The target is a HigB family toxin from Chitinophagaceae, the toxin of a type II toxin-antitoxin system. The binder is a 122-residue nanobody.

Target sequence, possibly one domain of the protein: MRLLARPIVNDFIRKHPPASVPLNDWFRKTEKADWRDFVHVKETFNSCDGIGNDRYVFNIGGNNYCVVAMINFRARFVYIRGVLTHAEYDSMRGKLDSL

Starting nanobody: QVQLVESGGGSVQAGGSLRLSCAASGSISSPYTWGWYRQAPGKQRELVAAITRDGNASYADFVKGRFTISRDNAKNTVYLQMNSLKPEDTAVYYCKASIAVNPSSFHLGRYWGQGTQVTVSS

Predicted starting complex, target first:
Amino acid sequence: MRLLARPIVNDFIRKHPPASVPLNDWFRKTEKADWRDFVHVKETFNSCDGIGNDRYVFNIGGNNYCVVAMINFRARFVYIRGVLTHAEYDSMRGKLDSL
Amino acid sequence: QVQLVESGGGSVQAGGSLRLSCAASGSISSPYTWGWYRQAPGKQRELVAAITRDGNASYADFVKGRFTISRDNAKNTVYLQMNSLKPEDTAVYYCKASIAVNPSSFHLGRYWGQGTQVTVSS
């Protein structure tokens, strides 16, 4: 997949240095993946959820962080919309699918 | 105390059809992601189909358009229509749902049903 909006992740790692290893692992797996649909995403990341409006949530570093991304399967693009701690994720009621 | 309850399993001859249902009970918001999984004896549990909150359906290659996943958000229910069944489809079928644990948060719990047996005889 082609990853877009990487600066969001770099900014998050600056604020949360322990996130570097699990987020870089997520990047590597996502760049190497050829996801044709949501089932193929779940084969790479079993805990991935579809939240609507083409947005997907990935659990990163166990329960510490998540990535919200928009995925265009036809174009093979992954647009990173946000990187959140689980506390921030839990507080974003009804807005995750608009990121 | 969220419970997922599967129904619609049973025995059919090859070429037959079954419709599985899975309902989420409790005081819950509509599930985000539904999945159907299956496990044959001595095999690992495998993903069959998944459907997103907005109804985007996706399927494993081995079902090849024979199965259709759908959801009814008003009833908190997912369905699996299984057509052109083969003996190789014999397994225990499980539903899985991602559901908000608390109405005031987006933390998703992941819940499994108890499973329903599907047996396809030649």
């Amino acid at each position: 997949m082609r990853l877009l909006a990487r600066p969001i992740v770099n900014d998050f790692i600056r604020k949360h240095p322990p996130a570097s290893v699990p987020l870089n692992d997520w990047f590597r797996k996502t760049e190497k993946a050829d996801w044709r649909d949501f089932v193929h995403v779940k084969e790479t990341f079993n805990s991935c959820d579809g939240i609507g409006n083409d947005r997907y949530v990935f659990n990163i570093g166990g329960n510490n962080y998540c990535v919200v991304a928009m995925i265009n399967f036809r174009a093979r693009f992954v647009y990173i919309r946000g990187v959140l701690t689980h506390a921030e994720y839990d507080s974003m009621r009804g807005k995750l699918d608009s990121l | 105390q969220v419970q997922l309850v599967e129904s619609g399993g049973g025995s059919v001859q090859a070429g037959g059809s079954l419709r599985l249902s899975c309902a989420a009970s409790g005081s819950i918001s509509s599930p985000y992601t539904w999945g159907w999984y299956r496990q044959a004896p001595g095999k690992q549990r495998e993903l069959v189909a998944a459907i997103t909150r907005d109804g985007n359906a996706s399927y494993a290659d081995f079902v090849k358009g024979r199965f259709t996943i759908s959801r009814d958000n008003a009833k908190n229910t997912v369905y699996l229509q299984m057509n052109s069944l083969k003996p190789e489809d014999t397994a225990v079928y499980y539903c899985k749902a991602s559901i908000a644990v608390n109405p005031s948060s987006f933390h998703l719990g992941r819940y499994w049903g108890q499973g329903t047996q599907v047996t396809v005889s030649s």

The site spans the target's strand from D49 to G52, a helix bearing F38 and V39, and a helical stretch around H86 and Y89. It mixes hydrophobic surface with acidic residues such as D37, D49 and D54. Numbering runs sequentially along each chain, without an antibody scheme, and all mutations are in the binder. Every structure and binding change here comes from a model's prediction, with nothing measured.

Problem: What does D54F in CDR2 do to the starting design?

Solution: It is expected to reduce affinity. Binder D54 rests on target G52 and hydrogen bonds to the backbone of target N53. Phenylalanine cannot make that bond, and the model finds no reliable placement for this design.

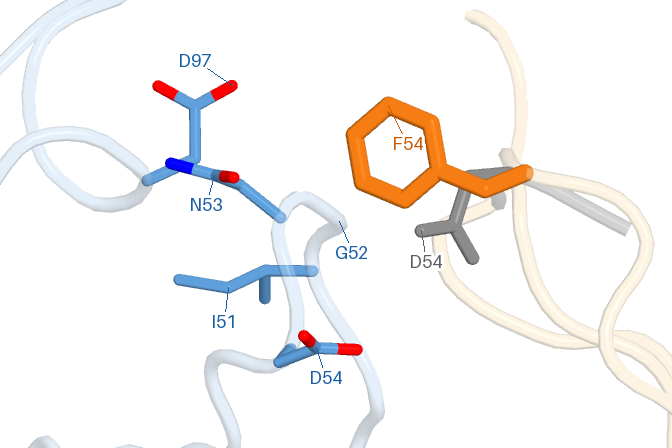
D54F overlaid on the earlier pose near target G52, N53 and D54, with the old side chain gray, the new one orange and the target blue. The close-ups each come from a single predicted structure, whose polar contacts are dashed; the discussion ignores those that don't recur across predictions.

Problem: What about D54N together with S105D in CDR3?

Solution: Predicted affinity falls, and the pose is again uncertain. Asparagine keeps the shape of binder D54 but removes its charge, while S105D puts an acid where serine grazed target D90. Either could be responsible.

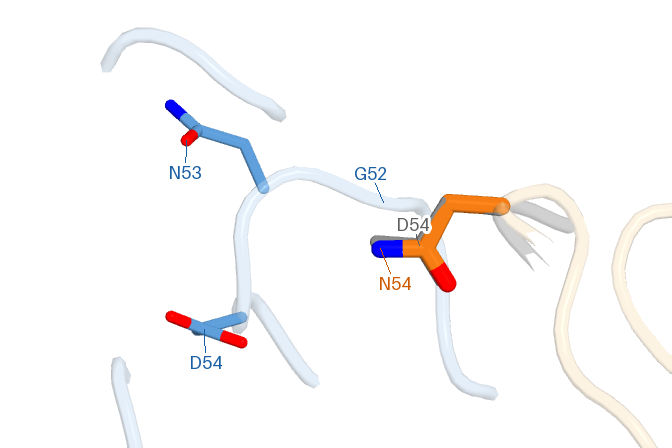
D54N overlaid on the earlier pose near target G52, N53 and D54.

Problem: How does S58G in CDR2 fare?

Solution: It is expected to enhance affinity greatly and becomes the best design so far. Serine lay against target D37, F38 and V39, hydrogen bonding to D37 and the V39 backbone. Glycine only brushes them, but the backbone of binder Y59 now bonds to target D37, and binder K96 is no longer close to the like-charged target K42. Removing the side chain may let CDR2 settle more comfortably.

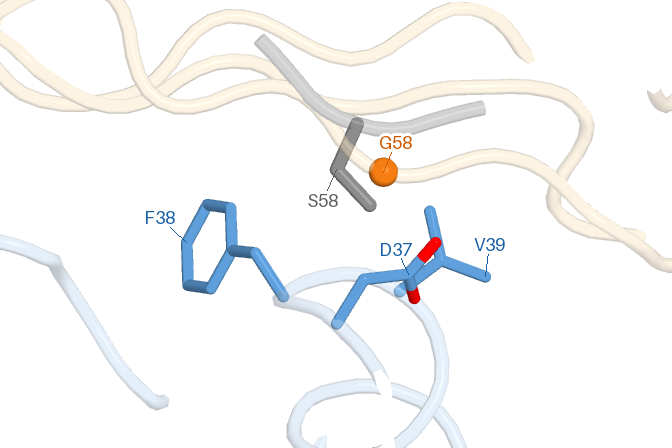
S58G beside target D37, F38 and V39.

Problem: With glycine in place, what follows from R53Y and G58T?

Solution: A large drop in affinity is predicted, with no dependable pose. Binder R53, lightly touching target G50, loses its charge, and position 58 gains a branched side chain. Crowding at 58 is plausible, but the two effects cannot be separated.

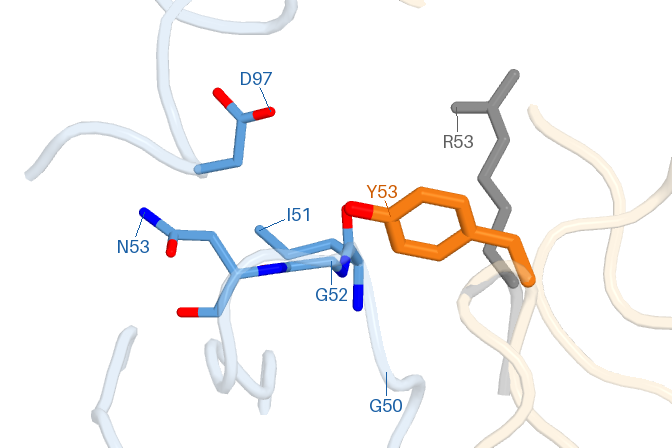
R53Y overlaid on the earlier pose near target G50, I51 and D97.

Problem: What happens with S104G and F106V in CDR3?

Solution: The pair is expected to reduce affinity. Binder F106 lay against target C66, H86 and Y89, whereas valine meets Y89 and L96, and the backbone hydrogen bond moves from target D90 to Y89. Position 104 loses a slight touch on target D90, and binder K96 returns near target K42. Lost packing or a looser loop could each contribute.

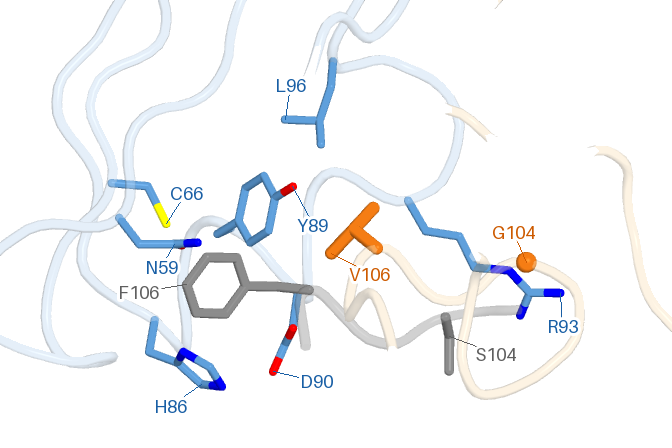
F106V and S104G near target C66, H86, Y89, R93 and L96.

Problem: What does F106L do alone?

Solution: Predicted affinity is essentially unchanged, and phenylalanine stays. Leucine keeps the contact with target Y89 but gives up C66, H86 and the backbone bond to D90. A sizeable hydrophobic group against Y89 may be enough.

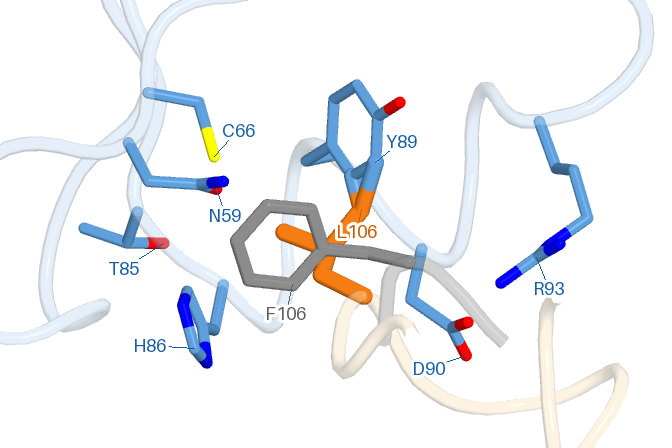
F106L near target C66, H86, Y89 and D90.

Problem: How does D54T compare with the best design so far?

Solution: It is expected to reduce affinity. Threonine only skims target G52 and N53, losing aspartate's hydrogen bond, and binder H107 loses its hold on target H86. Aspartate's shape and charge together seem to suit this edge of the strand.

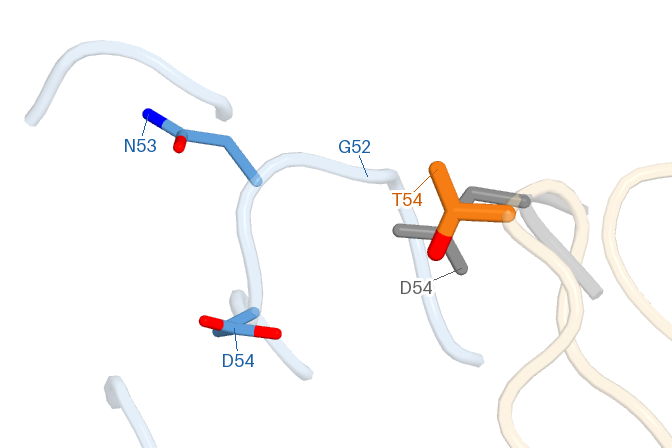
D54T beside target G52, N53 and D54.

Problem: What is the effect of N56R in CDR2 with S105R in CDR3?

Solution: Together they are expected to enhance affinity, and both are carried forward. Binder N56 only grazed target F38, D54 and Y56, while the longer, positive arginine forms a salt bridge with target D54. The backbone bond from position 105 moves from target R93 to Y89, and binder H107 loses target H86. The salt bridge is an appealing explanation, though neither mutation is tested alone.

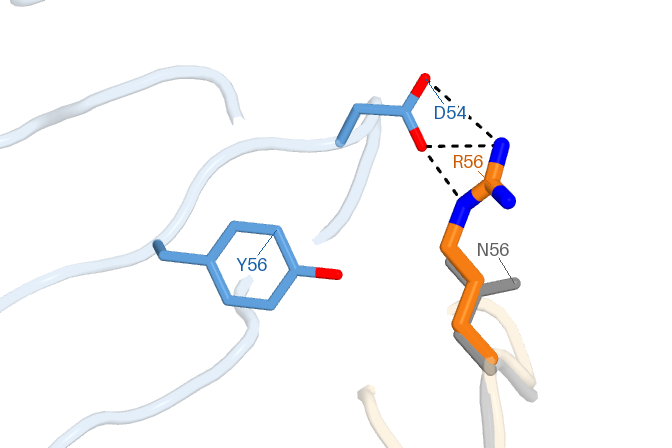
N56R near target D54 and Y56.

Problem: What comes of Y59W in CDR2 with F106Y?

Solution: Predicted affinity declines. Tryptophan keeps the backbone bond to target D37. Tyrosine at 106 leaves target Y65, C66 and H86 and lies against Y89, D90, R93 and L96. Its hydroxyl may fit the old spot poorly, but tryptophan's bulk could also matter.

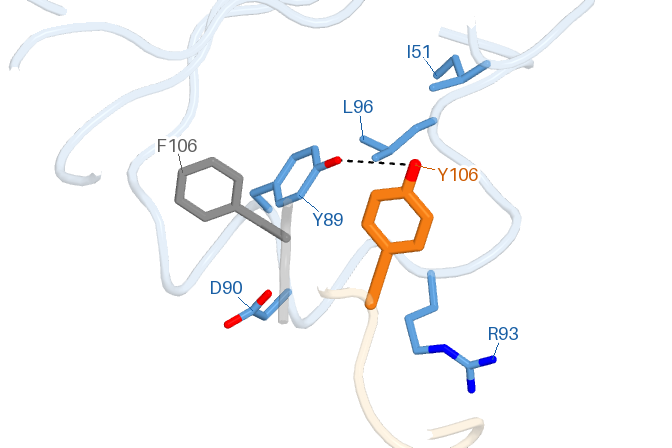
F106Y near target Y89, D90, R93 and L96, with the old binder overlaid on the new pose.

Problem: How does T33D in CDR1 change things?

Solution: It is expected to enhance affinity and joins the best design so far. Like threonine, aspartate sits against target F38 and D49 and bonds to the G50 backbone. However, it trades a hydrogen bond to D49 for a like-charge approach, so these contacts do not explain the gain.

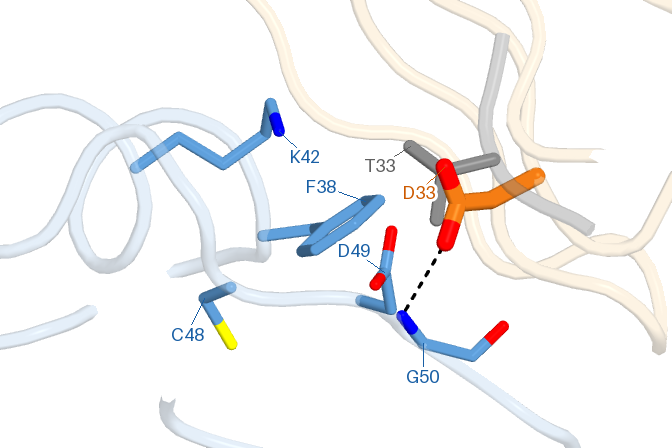
T33D beside target F38, D49 and G50.

Problem: What does T52V in CDR2 do?

Solution: Affinity is predicted to fall sharply, and no convincing pose emerges. Binder T52 nestles against target F38, G50 and Y56. Valine is nearly the same shape, which suggests that the hydroxyl matters, perhaps by supporting the loop.

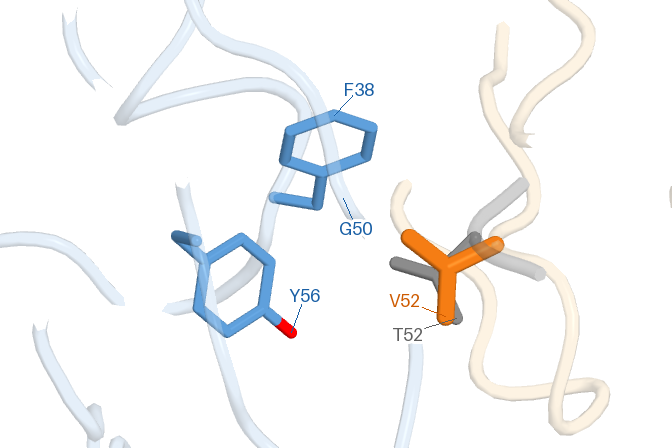
T52V near target F38, G50 and Y56.

Problem: And P103M in CDR3?

Solution: It is expected to reduce affinity. Proline's backbone bonded to target R93, while methionine makes no lasting contact, although the backbone of binder R105 gains a bond to target D90. Proline's rigidity may help shape the loop.

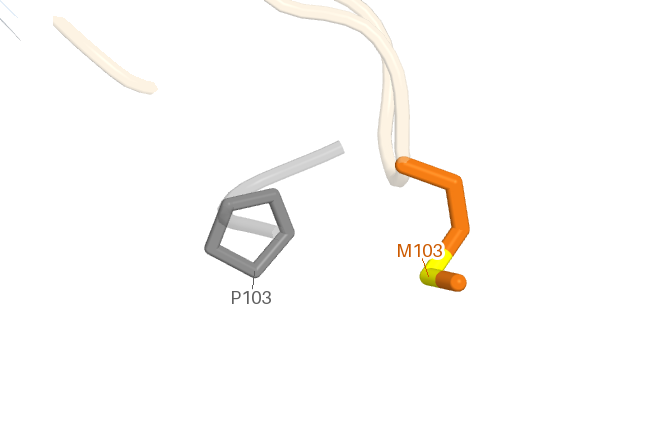
P103M, with the old binder overlaid on the new pose and no target residue close enough to draw.

Problem: What results from I51A with R53H in CDR2?

Solution: A steep loss of affinity is expected, with the pose left uncertain. Binder R53 has by now come to lie on target I51, bonding backbone to backbone with G50 and forming a salt bridge with D97. The shorter, mostly neutral histidine is unlikely to keep that bridge. Binder I51 hardly touches target F38, but shrinking it could unsettle the nanobody's own packing.

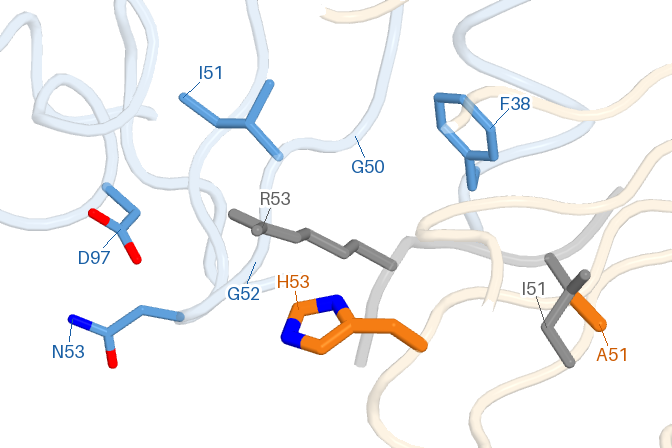
R53H and I51A near target F38, G50, I51 and D97.

Problem: What if position 33 takes the neutral amide, D33N?

Solution: This is expected to reduce affinity greatly. Asparagine keeps the contacts with target F38, D49 and G50 and removes the like-charge pairing. Yet binder T52 comes off target G50, and binder R53 loses its G50 bond and its packing on target I51. The negative charge may help position CDR2, possibly by attracting binder R53.

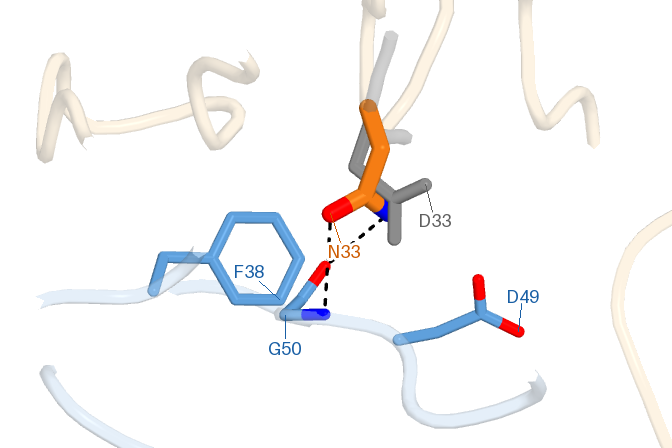
D33N beside target F38, D49 and G50.

Problem: How does A57L in CDR2 fare?

Solution: Predicted affinity goes down. Alanine grazed target D37, and leucine adds only a light touch on F38. Binder D54 gains a bond to the backbone of target D54, and binder R110 gains packing on target S47, so the contacts leave the decline unexplained.

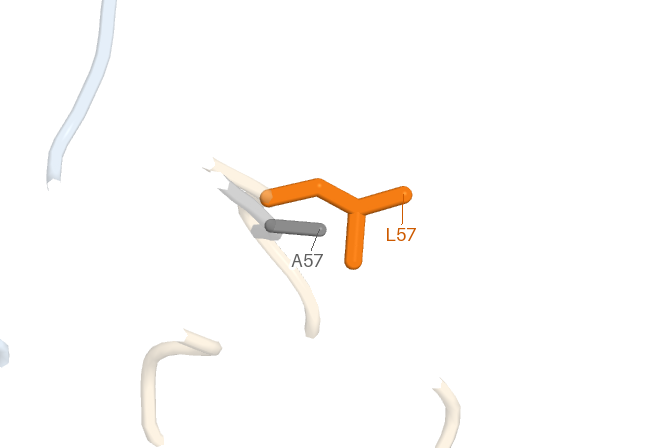
A57L, with no target residue close enough to draw.

Problem: What do T52I and G58E do together?

Solution: They are expected to reduce affinity severely, and the model cannot place the binder reliably. Isoleucine removes the hydroxyl at 52, as valine did, and glutamate brings bulk and negative charge toward target D37. Either might suffice.

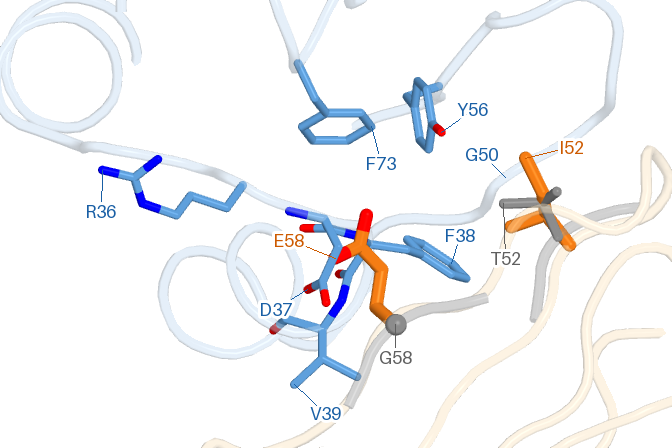
T52I and G58E overlaid on the earlier pose near target D37, F38, V39, G50 and Y56.

Problem: What is the effect of A100R in CDR3?

Solution: It is expected to enhance affinity and is kept. Alanine had no stable contact, whereas arginine reaches target Y89 with a hydrogen bond. Binder R105 also settles on target H86, and binder F106 on target N63, suggesting a better seated loop.

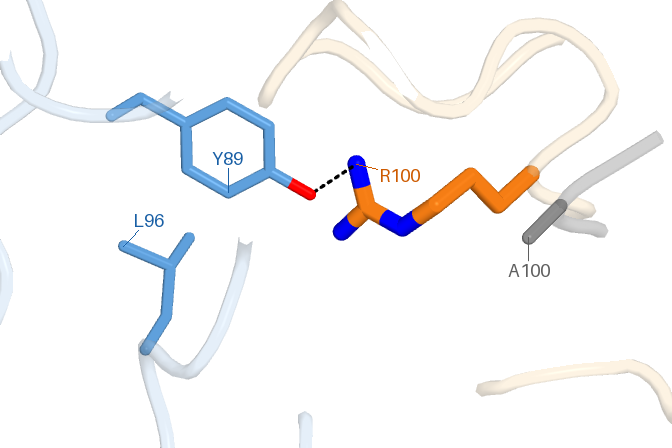
A100R near target Y89 and L96.

Problem: What happens with D33H?

Solution: The predicted loss of affinity is large. Histidine lies against target F38, D49 and G50 and bonds to D49, but drops the bond to the G50 backbone. Binder R53 loses its G50 bond and its salt bridge to target D97, and binder S98 loses its bond to target D49. As with asparagine, replacing aspartate appears to disturb its neighbors.

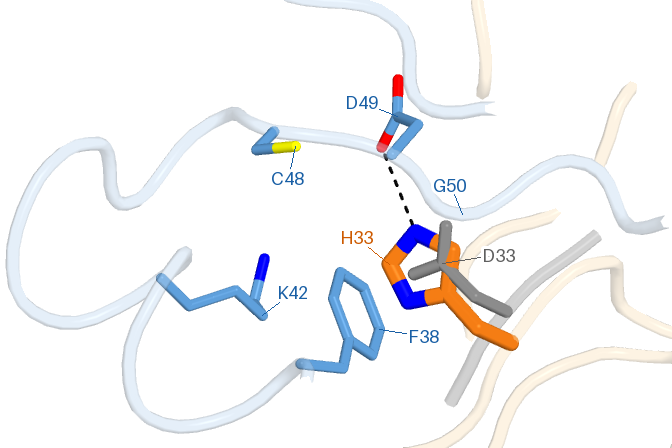
D33H beside target F38, D49 and G50.

The best design overall carries T33D, N56R, S58G, A100R and S105R. It has a confidently modelled interface and is expected to have much higher affinity than the start.

Final nanobody: QVQLVESGGGSVQAGGSLRLSCAASGSISSPYDWGWYRQAPGKQRELVAAITRDGRAGYADFVKGRFTISRDNAKNTVYLQMNSLKPEDTAVYYCKASIRVNPSRFHLGRYWGQGTQVTVSS

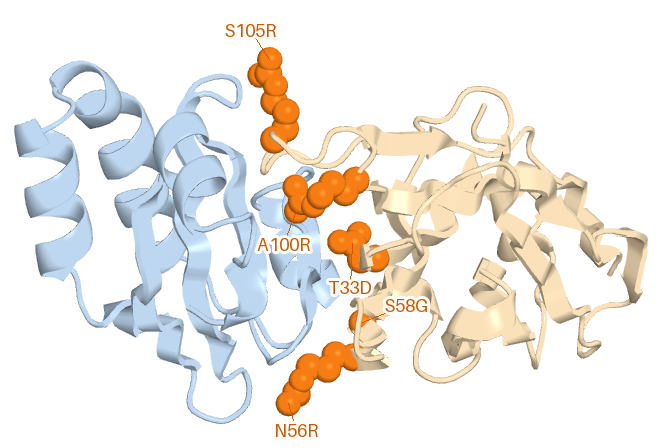
The final complex, with the target pale blue, the binder pale orange and the side chains that differ from the start as orange spheres.

Against this target, the predictions favor a closely fitted CDR1 and CDR2 over target F38 and the D49 to G52 strand. In the binder, that means aspartate at 33 and 54, threonine at 52, glycine at 58, and arginine at 53 and 56 facing target D97 and D54. The support for those two arginines comes from paired mutations. In CDR3, the predictions favor proline at 103, phenylalanine or leucine at 106 against target Y89, and arginine at 100 reaching the same tyrosine. Arginine at 105 is retained, though its own contribution is unknown.

The predictions argue against replacing either aspartate, putting a purely hydrophobic side chain at 52, adding leucine's bulk at 57 or restoring a side chain at 58. They also caution against judging a residue by its own contacts alone, since position 33 fares best with an acid right beside target D49.